# Mutating an antibody Fv against a Prosthecochloris coiled-coil protein

The starting design was an antibody Fv of 232 residues, modelled against helices of a coiled coil domain-containing protein from Prosthecochloris. All structures and binding outcomes here were predicted by computation, and none came from an experiment.

Target: MTKKHDYRDKLEKELKAWDAQSDKLKAQVDELSADIRKQYYKKLDELENRKSDIREQLTDLMKTGEDNWEKLVDKAEKSRQDVADMFSNLADKVRHREK

Starting Fv: VH: QVQLVESGGGLVKPGGSLRLSCAASGFTFSRAYMNWVRQAPGKGLEWVGRIRNKHKGYTTDHAAPVKGRFAISRDDSENTLYLQMNSLKTEDTAVYYCTTGDPKRRVTLYLGFDVWGQGTMVTVSS VL: DIQMTQSPSSLSASVGDRVTITCRAGQSIKMFLNWYQQKPGKAPKLLIYAASILQSGVPSRFSGSGSGTDFTLTISSLQREDFATYYCQQSYNGYSFGGGTKVEIK

Folding the sequences together gives this model.
Amino acid sequence: MTKKHDYRDKLEKELKAWDAQSDKLKAQVDELSADIRKQYYKKLDELENRKSDIREQLTDLMKTGEDNWEKLVDKAEKSRQDVADMFSNLADKVRHREK
Amino acid sequence: QVQLVESGGGLVKPGGSLRLSCAASGFTFSRAYMNWVRQAPGKGLEWVGRIRNKHKGYTTDHAAPVKGRFAISRDDSENTLYLQMNSLKTEDTAVYYCTTGDPKRRVTLYLGFDVWGQGTMVTVSS
Amino acid sequence: DIQMTQSPSSLSASVGDRVTITCRAGQSIKMFLNWYQQKPGKAPKLLIYAASILQSGVPSRFSGSGSGTDFTLTISSLQREDFATYYCQQSYNGYSFGGGTKVEIK
Repeated sequence: MTKKHDYRDKLEKELKAWDAQSDKLKAQVDELSADIRKQYYKKLDELENRKSDIREQLTDLMKTGEDNWEKLVDKAEKSRQDVADMFSNLADKVRHREK
Repeated sequence: QVQLVESGGGLVKPGGSLRLSCAASGFTFSRAYMNWVRQAPGKGLEWVGRIRNKHKGYTTDHAAPVKGRFAISRDDSENTLYLQMNSLKTEDTAVYYCTTGDPKRRVTLYLGFDVWGQGTMVTVSS
Repeated sequence: DIQMTQSPSSLSASVGDRVTITCRAGQSIKMFLNWYQQKPGKAPKLLIYAASILQSGVPSRFSGSGSGTDFTLTISSLQREDFATYYCQQSYNGYSFGGGTKVEIK
């Protein structure tokens, strides 16, 4: 709580990294078969909803007062890790298909 | 290319109704929060209202002078924003703009409105 | 709706002048203030958001400052293309605009 500006900056950084990872993943997914592409787009859509919720909660915290900044940062980090895991799994699928 | 194009303006008598449309292209419209802003001839800008996306339940908010008379809606399948204006008054005469924040971010955080249409003119006169 | 009072309503200035425009909110809006430039017959253009952050592509001669209720837009050295009307806008609760400041050629 005493480091409110530090947590805000960390959350903004996580959201920007998340945007970059999502864009990269989407570009790779576009090269895949329609069935695989549909599966990953559904997951990407859910992650975008989660990102939207985190951004709204951050905005509300900045307008109306303090809340648990650590919980919001943890949620953003977990969601970004989910995206990184999807990227890793996709890379593995692409390698196996080439074999 | 990001683009917003308003249409449906025209001349209408006091007490009448009019529906404006805003066609969107070049971004994920269905995720954006969309706004209407108006400007009376020779006057300043006035925010009219906002509609959130489907994930946020399409909730709306309006400026006090238009509450109960104007309704904002959207059709995400047609990438179109609407403004239904009822019980029109002469003071509603203005250019009406549709506008939104950074289209790549999908949900506004700290942002003003950086994408605007060209506007459509509504004249309310007897 | 949060009332936004902008001053002056108009000013005359020459190329090279330093121009300062102020905006006052009727209640604290923290840093949720945006600045726009509008030329006749055109839609507004976002210059500054979050009180002090320049929008991409906006020249560095534009700067914003303030928090709470009192905000300032500064143009450090006015250029020909800067003659326009400037609006502040709060985005704290709703999106009300100030009355505008017309910057004219002296």

Numbering is sequential along each chain, and antibody residues carry the prefix VH or VL.

The first two heavy-chain loops faced an acidic stretch of the target. In CDR-H1, VH Arg31 formed a salt bridge with target Asp45, and VH Tyr33 hydrogen-bonded to target Glu56. In CDR-H2, VH Arg52 paired with that same glutamate, while VH His55 and VH Lys56 engaged target Asp53. Farther along, CDR-H3 and the light chain covered target Leu58, Thr59, Met62 and Lys63.

Each candidate was built on the best design so far, called the template, and compared with it.

## CDR-H3 and the flanking loops

The first candidate changed VH Val107 to Arg and VH Leu109 to Ile, and predicted binding was sharply reduced. These CDR-H3 residues had rested against target Ser52 and Leu58, respectively, but the mutant could not be placed reliably. Arginine may have been unwelcome near target Arg55, or isoleucine may have fitted less well than leucine.

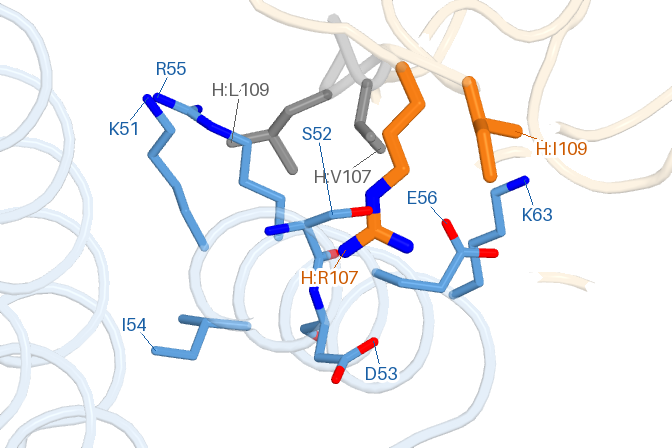
VH Val107 to Arg and VH Leu109 to Ile, overlaid on the template's pose near target Ser52 and Arg55, with old side chains gray, new ones orange and target residues blue. Only one of the repeated predictions is pictured each time, with dashes for its possible hydrogen bonds; some don't hold up in repeat predictions, and the text doesn't count them.

Mutating VH His55 to Ser and VL Tyr92 to Val was disfavored by the calculation. The histidine had packed and hydrogen-bonded at target Asn49 and Asp53, and the tyrosine, in CDR-L3, had lain against target Lys63. No dependable pose emerged, perhaps because both replacements offered less surface.

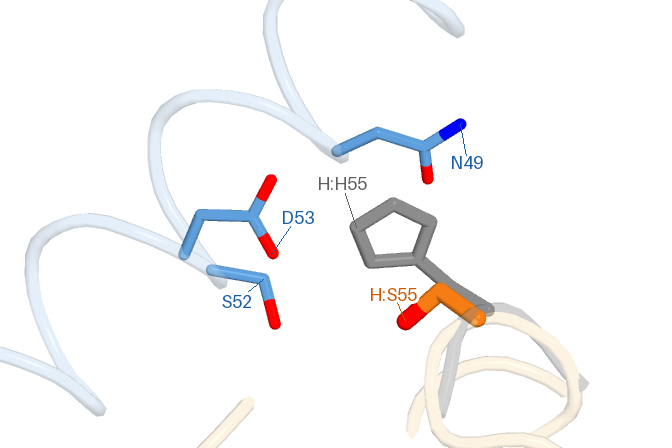
VH His55 to Ser, overlaid on the template's pose beside target Asn49, Ser52 and Asp53.

With VH Val107 to Ile and VL Tyr92 to Ala, the Fv was far inferior by the score, and its placement was uncertain. Isoleucine added little bulk near target Ser52, whereas alanine removed the whole ring beside target Lys63, making it the likelier cause.

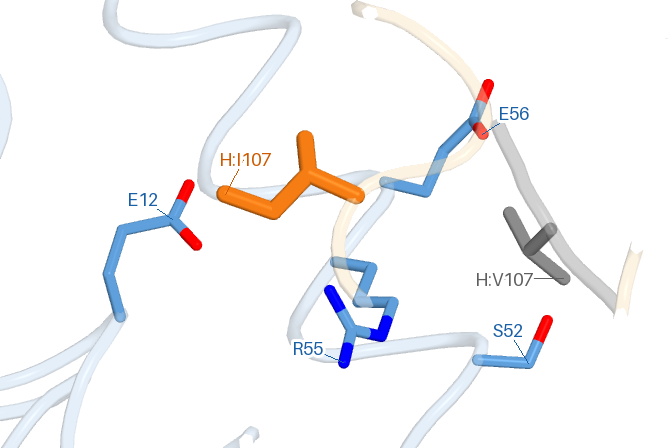
VH Val107 to Ile, overlaid on the template's pose near target Ser52, Arg55 and Glu56.

VH Arg52 to Tyr, paired with VH Tyr110 to Ser, was predicted to destabilize the complex severely. Tyrosine could not supply the charge that had met target Glu56, and serine lacked the ring that had covered target Met62. Either loss might explain why no convincing pose was found.

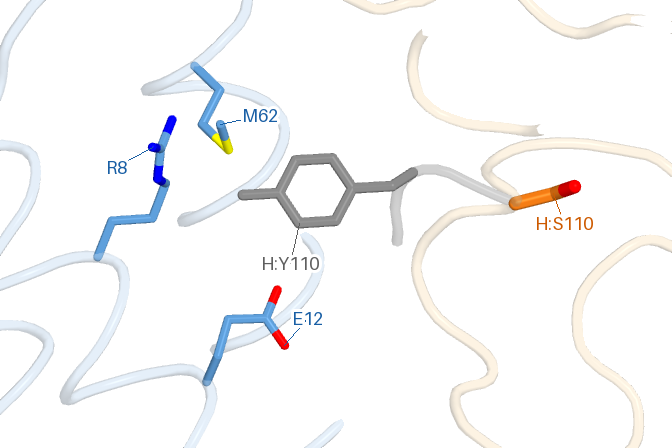
VH Tyr110 to Ser, overlaid on the template's pose near target Arg8, Glu12 and Met62.

Next came VH His55 to Tyr, VH Tyr110 to Arg and VL Ile53 to Phe, which were predicted to weaken binding greatly. The binding mode was unresolved. VL Ile53, in CDR-L2, had made no stable contact, so suspicion fell on the larger ring at target Asn49 and Asp53 and the new charge beside hydrophobic target Met62.

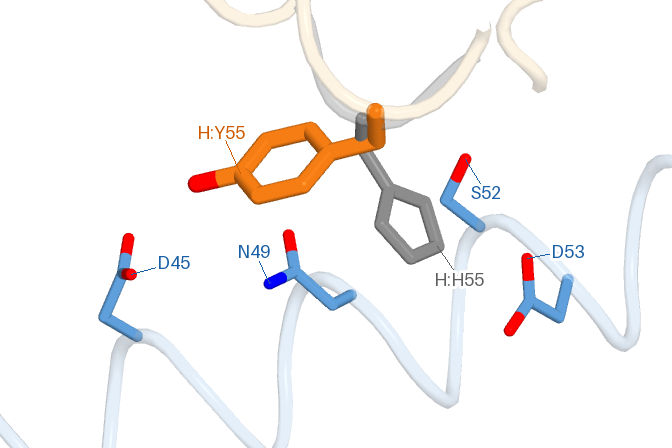
VH His55 to Tyr, overlaid on the template's pose beside target Asn49 and Asp53.

Changing VH Val107 to Leu and VL Lys30 to Asn improved predicted binding, and this candidate became the template. The leucine gave up packing on target Ser52 and only grazed target Arg55. In CDR-L1, the asparagine kept a hydrogen bond to the backbone of target Met62 but let go of target Lys63. Meanwhile, VH Arg105, Arg106 and Thr108 gained contacts with target Ser52, Asp19 and Glu12, respectively. The benefit may have come from this resettling of CDR-H3, or from removing a positive charge beside a target lysine.

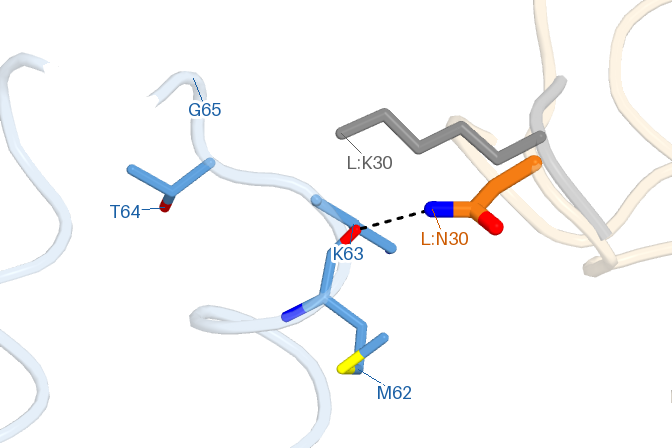
VL Lys30 to Asn beside target Met62 and Lys63.

VH Leu107 to Ala, VL Ile53 to Lys and VL Asn93 to Ser together proved superior by the score and were carried forward. None of the new side chains touched the target consistently. The pose shifted, with VH Arg105 leaving target Ser52 and VH Arg106 leaving target Asp19. These contacts did not explain the gain, though they suggested that VH position 107 need not grip the target.

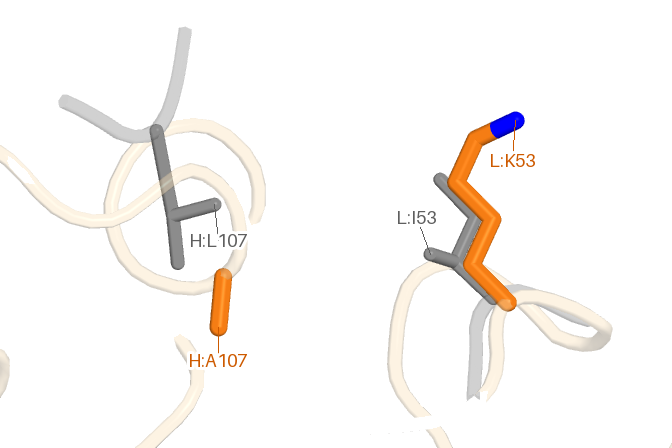
VH Leu107 to Ala and VL Ile53 to Lys, with the earlier Fv overlaid on the new pose and no target residue near enough to draw.

## CDR-H1 and the acidic face

The calculation strongly disfavored VH Arg31 to Lys combined with VH Tyr33 to Phe. Lysine preserved the salt bridge to target Asp45 and the hydrogen bond to target Asn49, but lost the packing on target Glu48. Phenylalanine, with no hydroxyl to donate a hydrogen bond, merely brushed target Glu56. That seemingly conservative swap probably mattered, since a carboxylate at an interface needs polar partners.

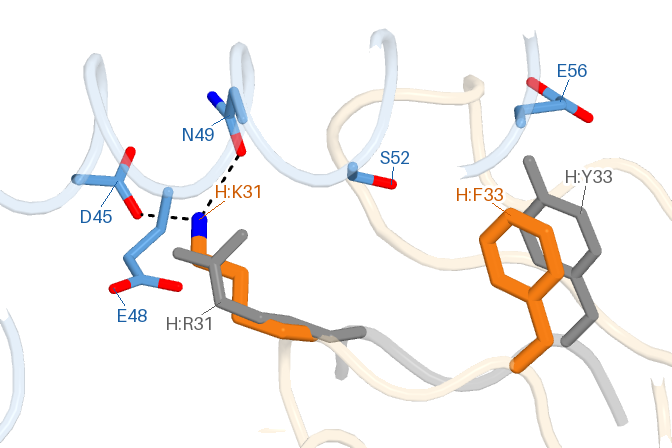
VH Arg31 to Lys and VH Tyr33 to Phe near target Asp45, Glu48, Asn49 and Glu56.

A candidate carrying VH Tyr33 to Arg and VH Arg106 to Phe was predicted to weaken binding. VH Arg33 turned the hydrogen bond with target Glu56 into a salt bridge. VH Phe106 packed on target Glu12 and Lys16, removing a repulsion with the lysine but also a salt bridge with the glutamate. VH Leu109 additionally reached target Leu15. Apparently the new contacts did not repay the lost ring and charge pair.

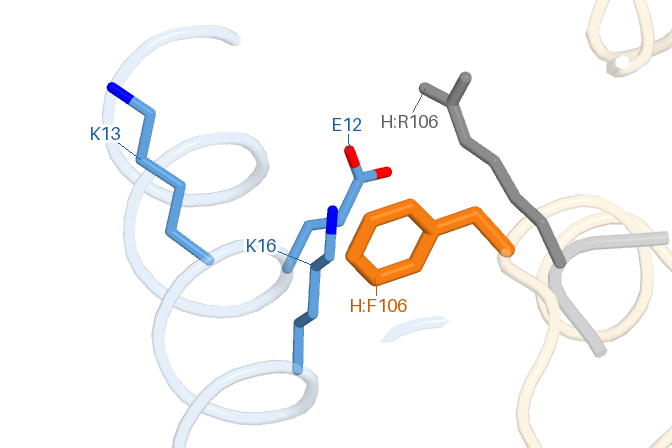
VH Arg106 to Phe beside target Glu12, Lys13 and Lys16.

Predicted binding fell steeply with VH Tyr33 to Phe, VL Phe32 to Gln and VL Tyr92 to Leu. No trustworthy pose remained. Besides removing the hydroxyl at target Glu56, this combination stripped away the light-chain rings over target Thr59, Met62 and Lys63. Such flat surfaces plausibly suited methionine and the hydrocarbon stem of lysine.

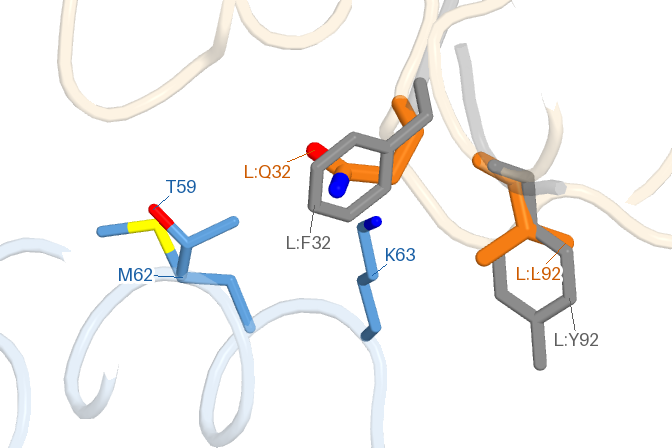
VL Phe32 to Gln and VL Tyr92 to Leu near target Thr59, Met62 and Lys63.

VH Arg31 to Ser and VH Pro103 to Glu were predicted to stabilize the complex, and the template took on both. Serine surrendered the bonds to target Asp45 and Asn49, but still packed on target Glu48 and bonded through its backbone to target Ser52. Its neighbor VH Ser30 took over both abandoned partners, and VH Tyr33 settled against target Ser52. In CDR-H3, glutamate retained proline's backbone bond to target Arg55, packed on that residue and hydrogen-bonded to target Ser52. This closer polar fit seemed to outweigh the glutamate's proximity to target Glu48 and a lost salt bridge between VH Lys56 and target Glu56.

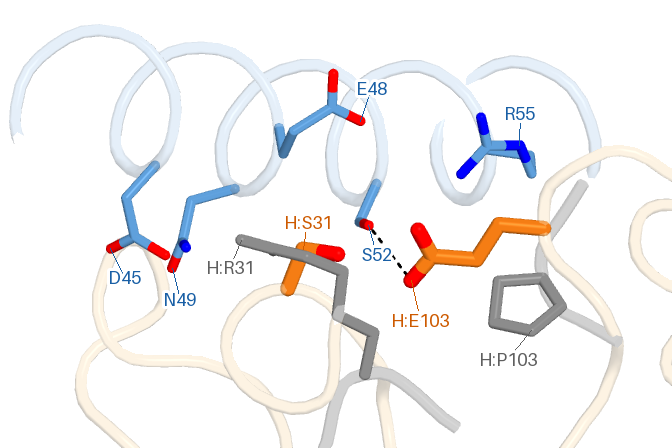
VH Arg31 to Ser and VH Pro103 to Glu among target Asp45, Glu48, Asn49, Ser52 and Arg55.

## Along the helix from Asp45 to Lys63

Introducing VH His55 to Asp and VH Leu109 to Asp made the Fv much inferior by the score, with no clear docking position. One carboxylate replaced a partner of target Asp53, inviting repulsion. The other replaced a leucine nestled among target Glu12, Arg55, Leu58 and Met62, where burying a charge would probably be costly.

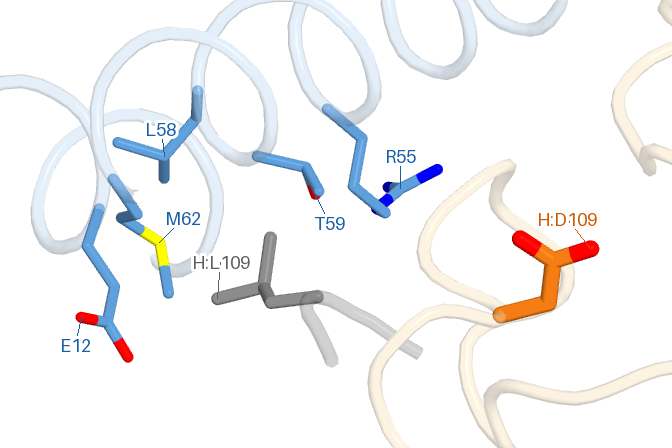
VH Leu109 to Asp, overlaid on the template's pose among target Glu12, Arg55, Leu58 and Met62.

For VH Ser30 to Asn, VH Thr108 to Ala and VL Phe32 to Trp, the prediction was much weaker binding. The original residues had met target Asp45, Arg55 and Met62, respectively, among other partners. Crowding by asparagine or tryptophan, or lost threonine packing, could have been responsible, but the model was too uncertain to tell.

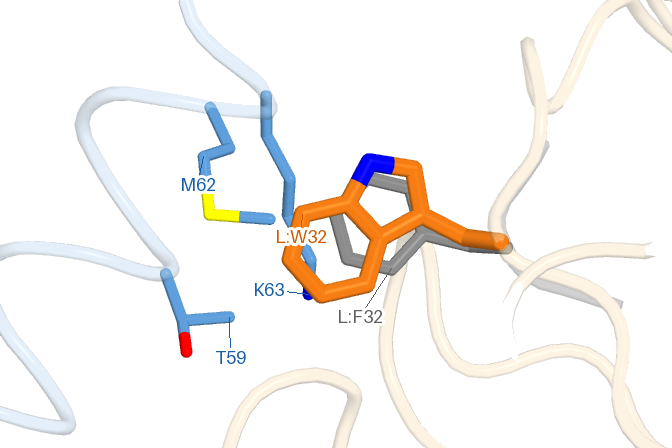
VL Phe32 to Trp, overlaid on the template's pose near target Thr59, Met62 and Lys63.

VH Ser30 to Thr with VH Glu103 to Trp was heavily disfavored by the calculation. Threonine held neither target Asp45 nor Asn49, and tryptophan kept only the backbone bond to target Arg55. As the pose shifted, VH Ser31 and VH Tyr33 lost their contacts at target Ser52. VH Lys56 regained target Glu56 and VL Asn30 bonded to target Met62, evidently too little to offset a loosened CDR-H1.

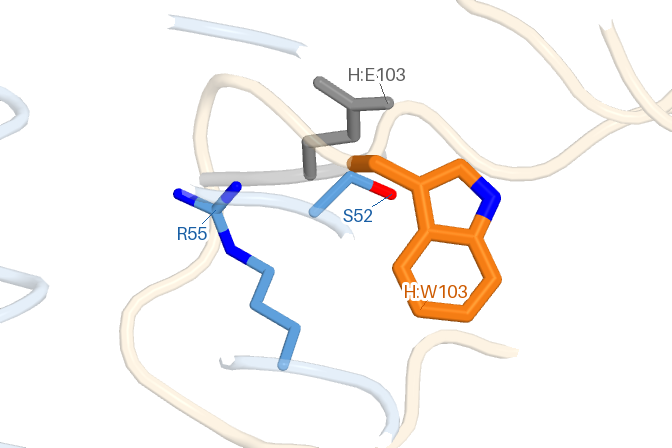
VH Glu103 to Trp beside target Ser52 and Arg55.

Converting VH Leu109 to Ile and VH Leu111 to Ile reduced predicted binding drastically. VH Ile109 still packed on target Arg55, Leu58 and Met62, but VH Ile111 lost target Thr59. The Fv moved, and CDR-H1 released target Asp45, Glu48 and Asn49. Isoleucine branches closer to the backbone than leucine, which may have reshaped CDR-H3 enough to disturb distant contacts.

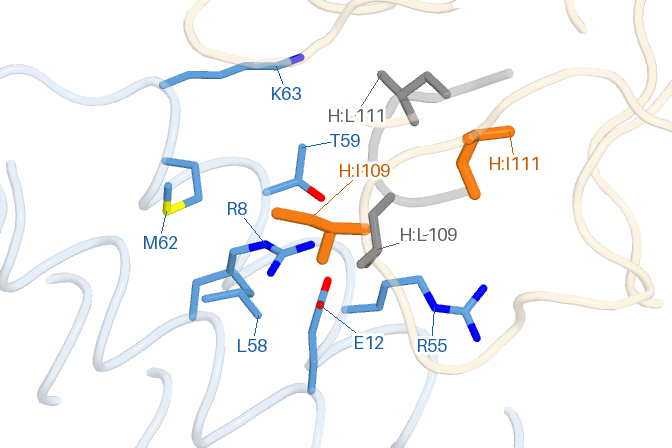
VH Leu109 to Ile and VH Leu111 to Ile near target Arg55, Leu58, Thr59 and Met62.

The combination of VH Arg52 to His, VH Lys54 to Asn and VL Ser91 to Ala was predicted to be highly destabilizing. Their respective contacts with target Glu56, Asn49 and Lys63 vanished as the Fv adopted a different pose, with VH His52 on target Lys71 and VL Ala91 bonded to target Asn68. Shorter and usually neutral, histidine was probably a poor substitute for the arginine anchor.

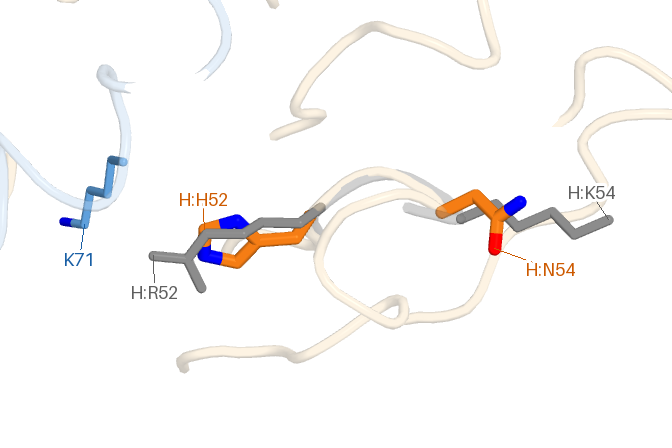
VH Arg52 to His and VH Lys54 to Asn, with the earlier Fv overlaid on the new pose near target Lys71.

When VH Lys56 to Leu accompanied VH Leu109 to Val, the result was far inferior by the score. The new leucine packed on target Asp53, Glu56 and Gln57 but could not keep the salt bridge to the aspartate. Valine, perhaps too short, lost all steady contact. The shifted pose added bonds to target Asp53 and Asp60, but broke the hold of VH Ser30 on target Asp45 and Asn49.

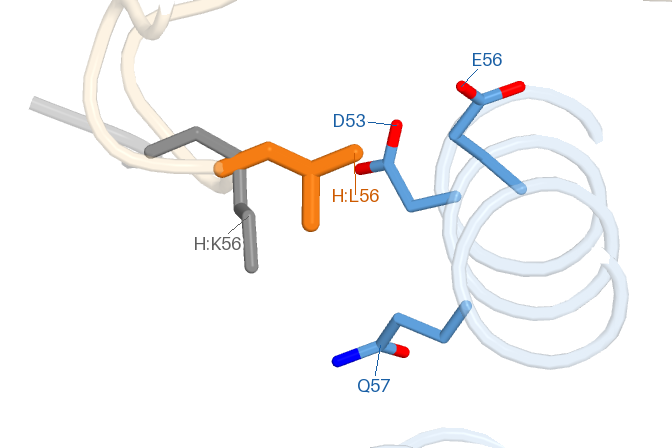
VH Lys56 to Leu near target Asp53, Glu56 and Gln57, with the earlier Fv overlaid on the new pose.

VH Arg50 to Tyr, VH Lys104 to Tyr and VH Tyr110 to Arg were predicted to weaken binding substantially. The new tyrosines forfeited salt bridges to target Glu56 and Asp23, respectively, and the arginine failed to cover target Met62. The pose shifted and CDR-H1 contacts were again lost, although VH Lys56 reached target Glu56. Charge seemed to have been removed where it was useful and added where it was not.

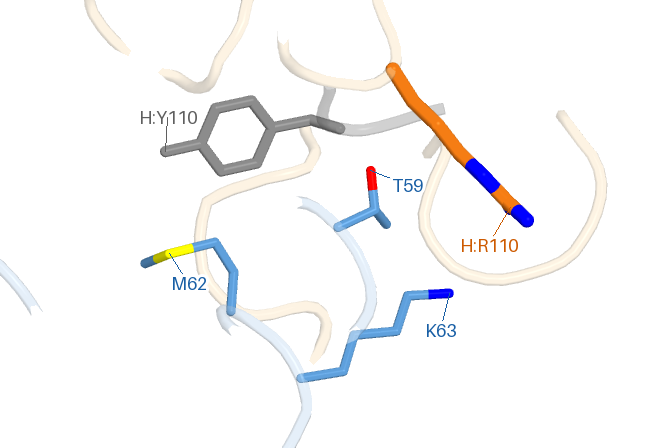
VH Tyr110 to Arg near target Thr59, Met62 and Lys63.

## The interface as a whole

The best design was the template carrying VH Ser31, Glu103 and Ala107 with VL Asn30, Lys53 and Ser93. It was far superior to the starting Fv by the score, and its interface was predicted with confidence.

Final Fv: VH: QVQLVESGGGLVKPGGSLRLSCAASGFTFSSAYMNWVRQAPGKGLEWVGRIRNKHKGYTTDHAAPVKGRFAISRDDSENTLYLQMNSLKTEDTAVYYCTTGDEKRRATLYLGFDVWGQGTMVTVSS VL: DIQMTQSPSSLSASVGDRVTITCRAGQSINMFLNWYQQKPGKAPKLLIYAASKLQSGVPSRFSGSGSGTDFTLTISSLQREDFATYYCQQSYSGYSFGGGTKVEIK

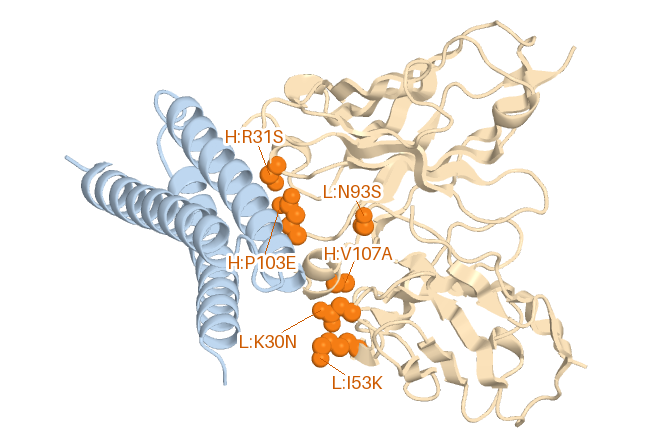
The final complex, with the target pale blue, the Fv pale orange and side chains that differ from the start as orange spheres.

Because mutations always came in groups, preferences at single positions remained inferences. On the acidic face, the predictions favored positive charges and hydrogen-bond donors: VH Tyr33, Arg50 and Arg52 around target Glu56, and VH His55 and Lys56 at target Asp53. VH Lys104 and Arg106 added salt bridges to target Asp23 and Glu12. Near target Asp45 to Ser52, the models preferred compact serines at VH positions 30 and 31, with VH Glu103 linking target Ser52 and Arg55.

Around target Leu58, Thr59, Met62 and Lys63, the calculations favored leucine at VH positions 109 and 111 and aromatic rings at VH Tyr110, VL Phe32 and VL Tyr92. They argued against putting charges into this patch, removing its rings, replacing its leucines with beta-branched residues, or taking polar partners away from target Asp53 and Glu56.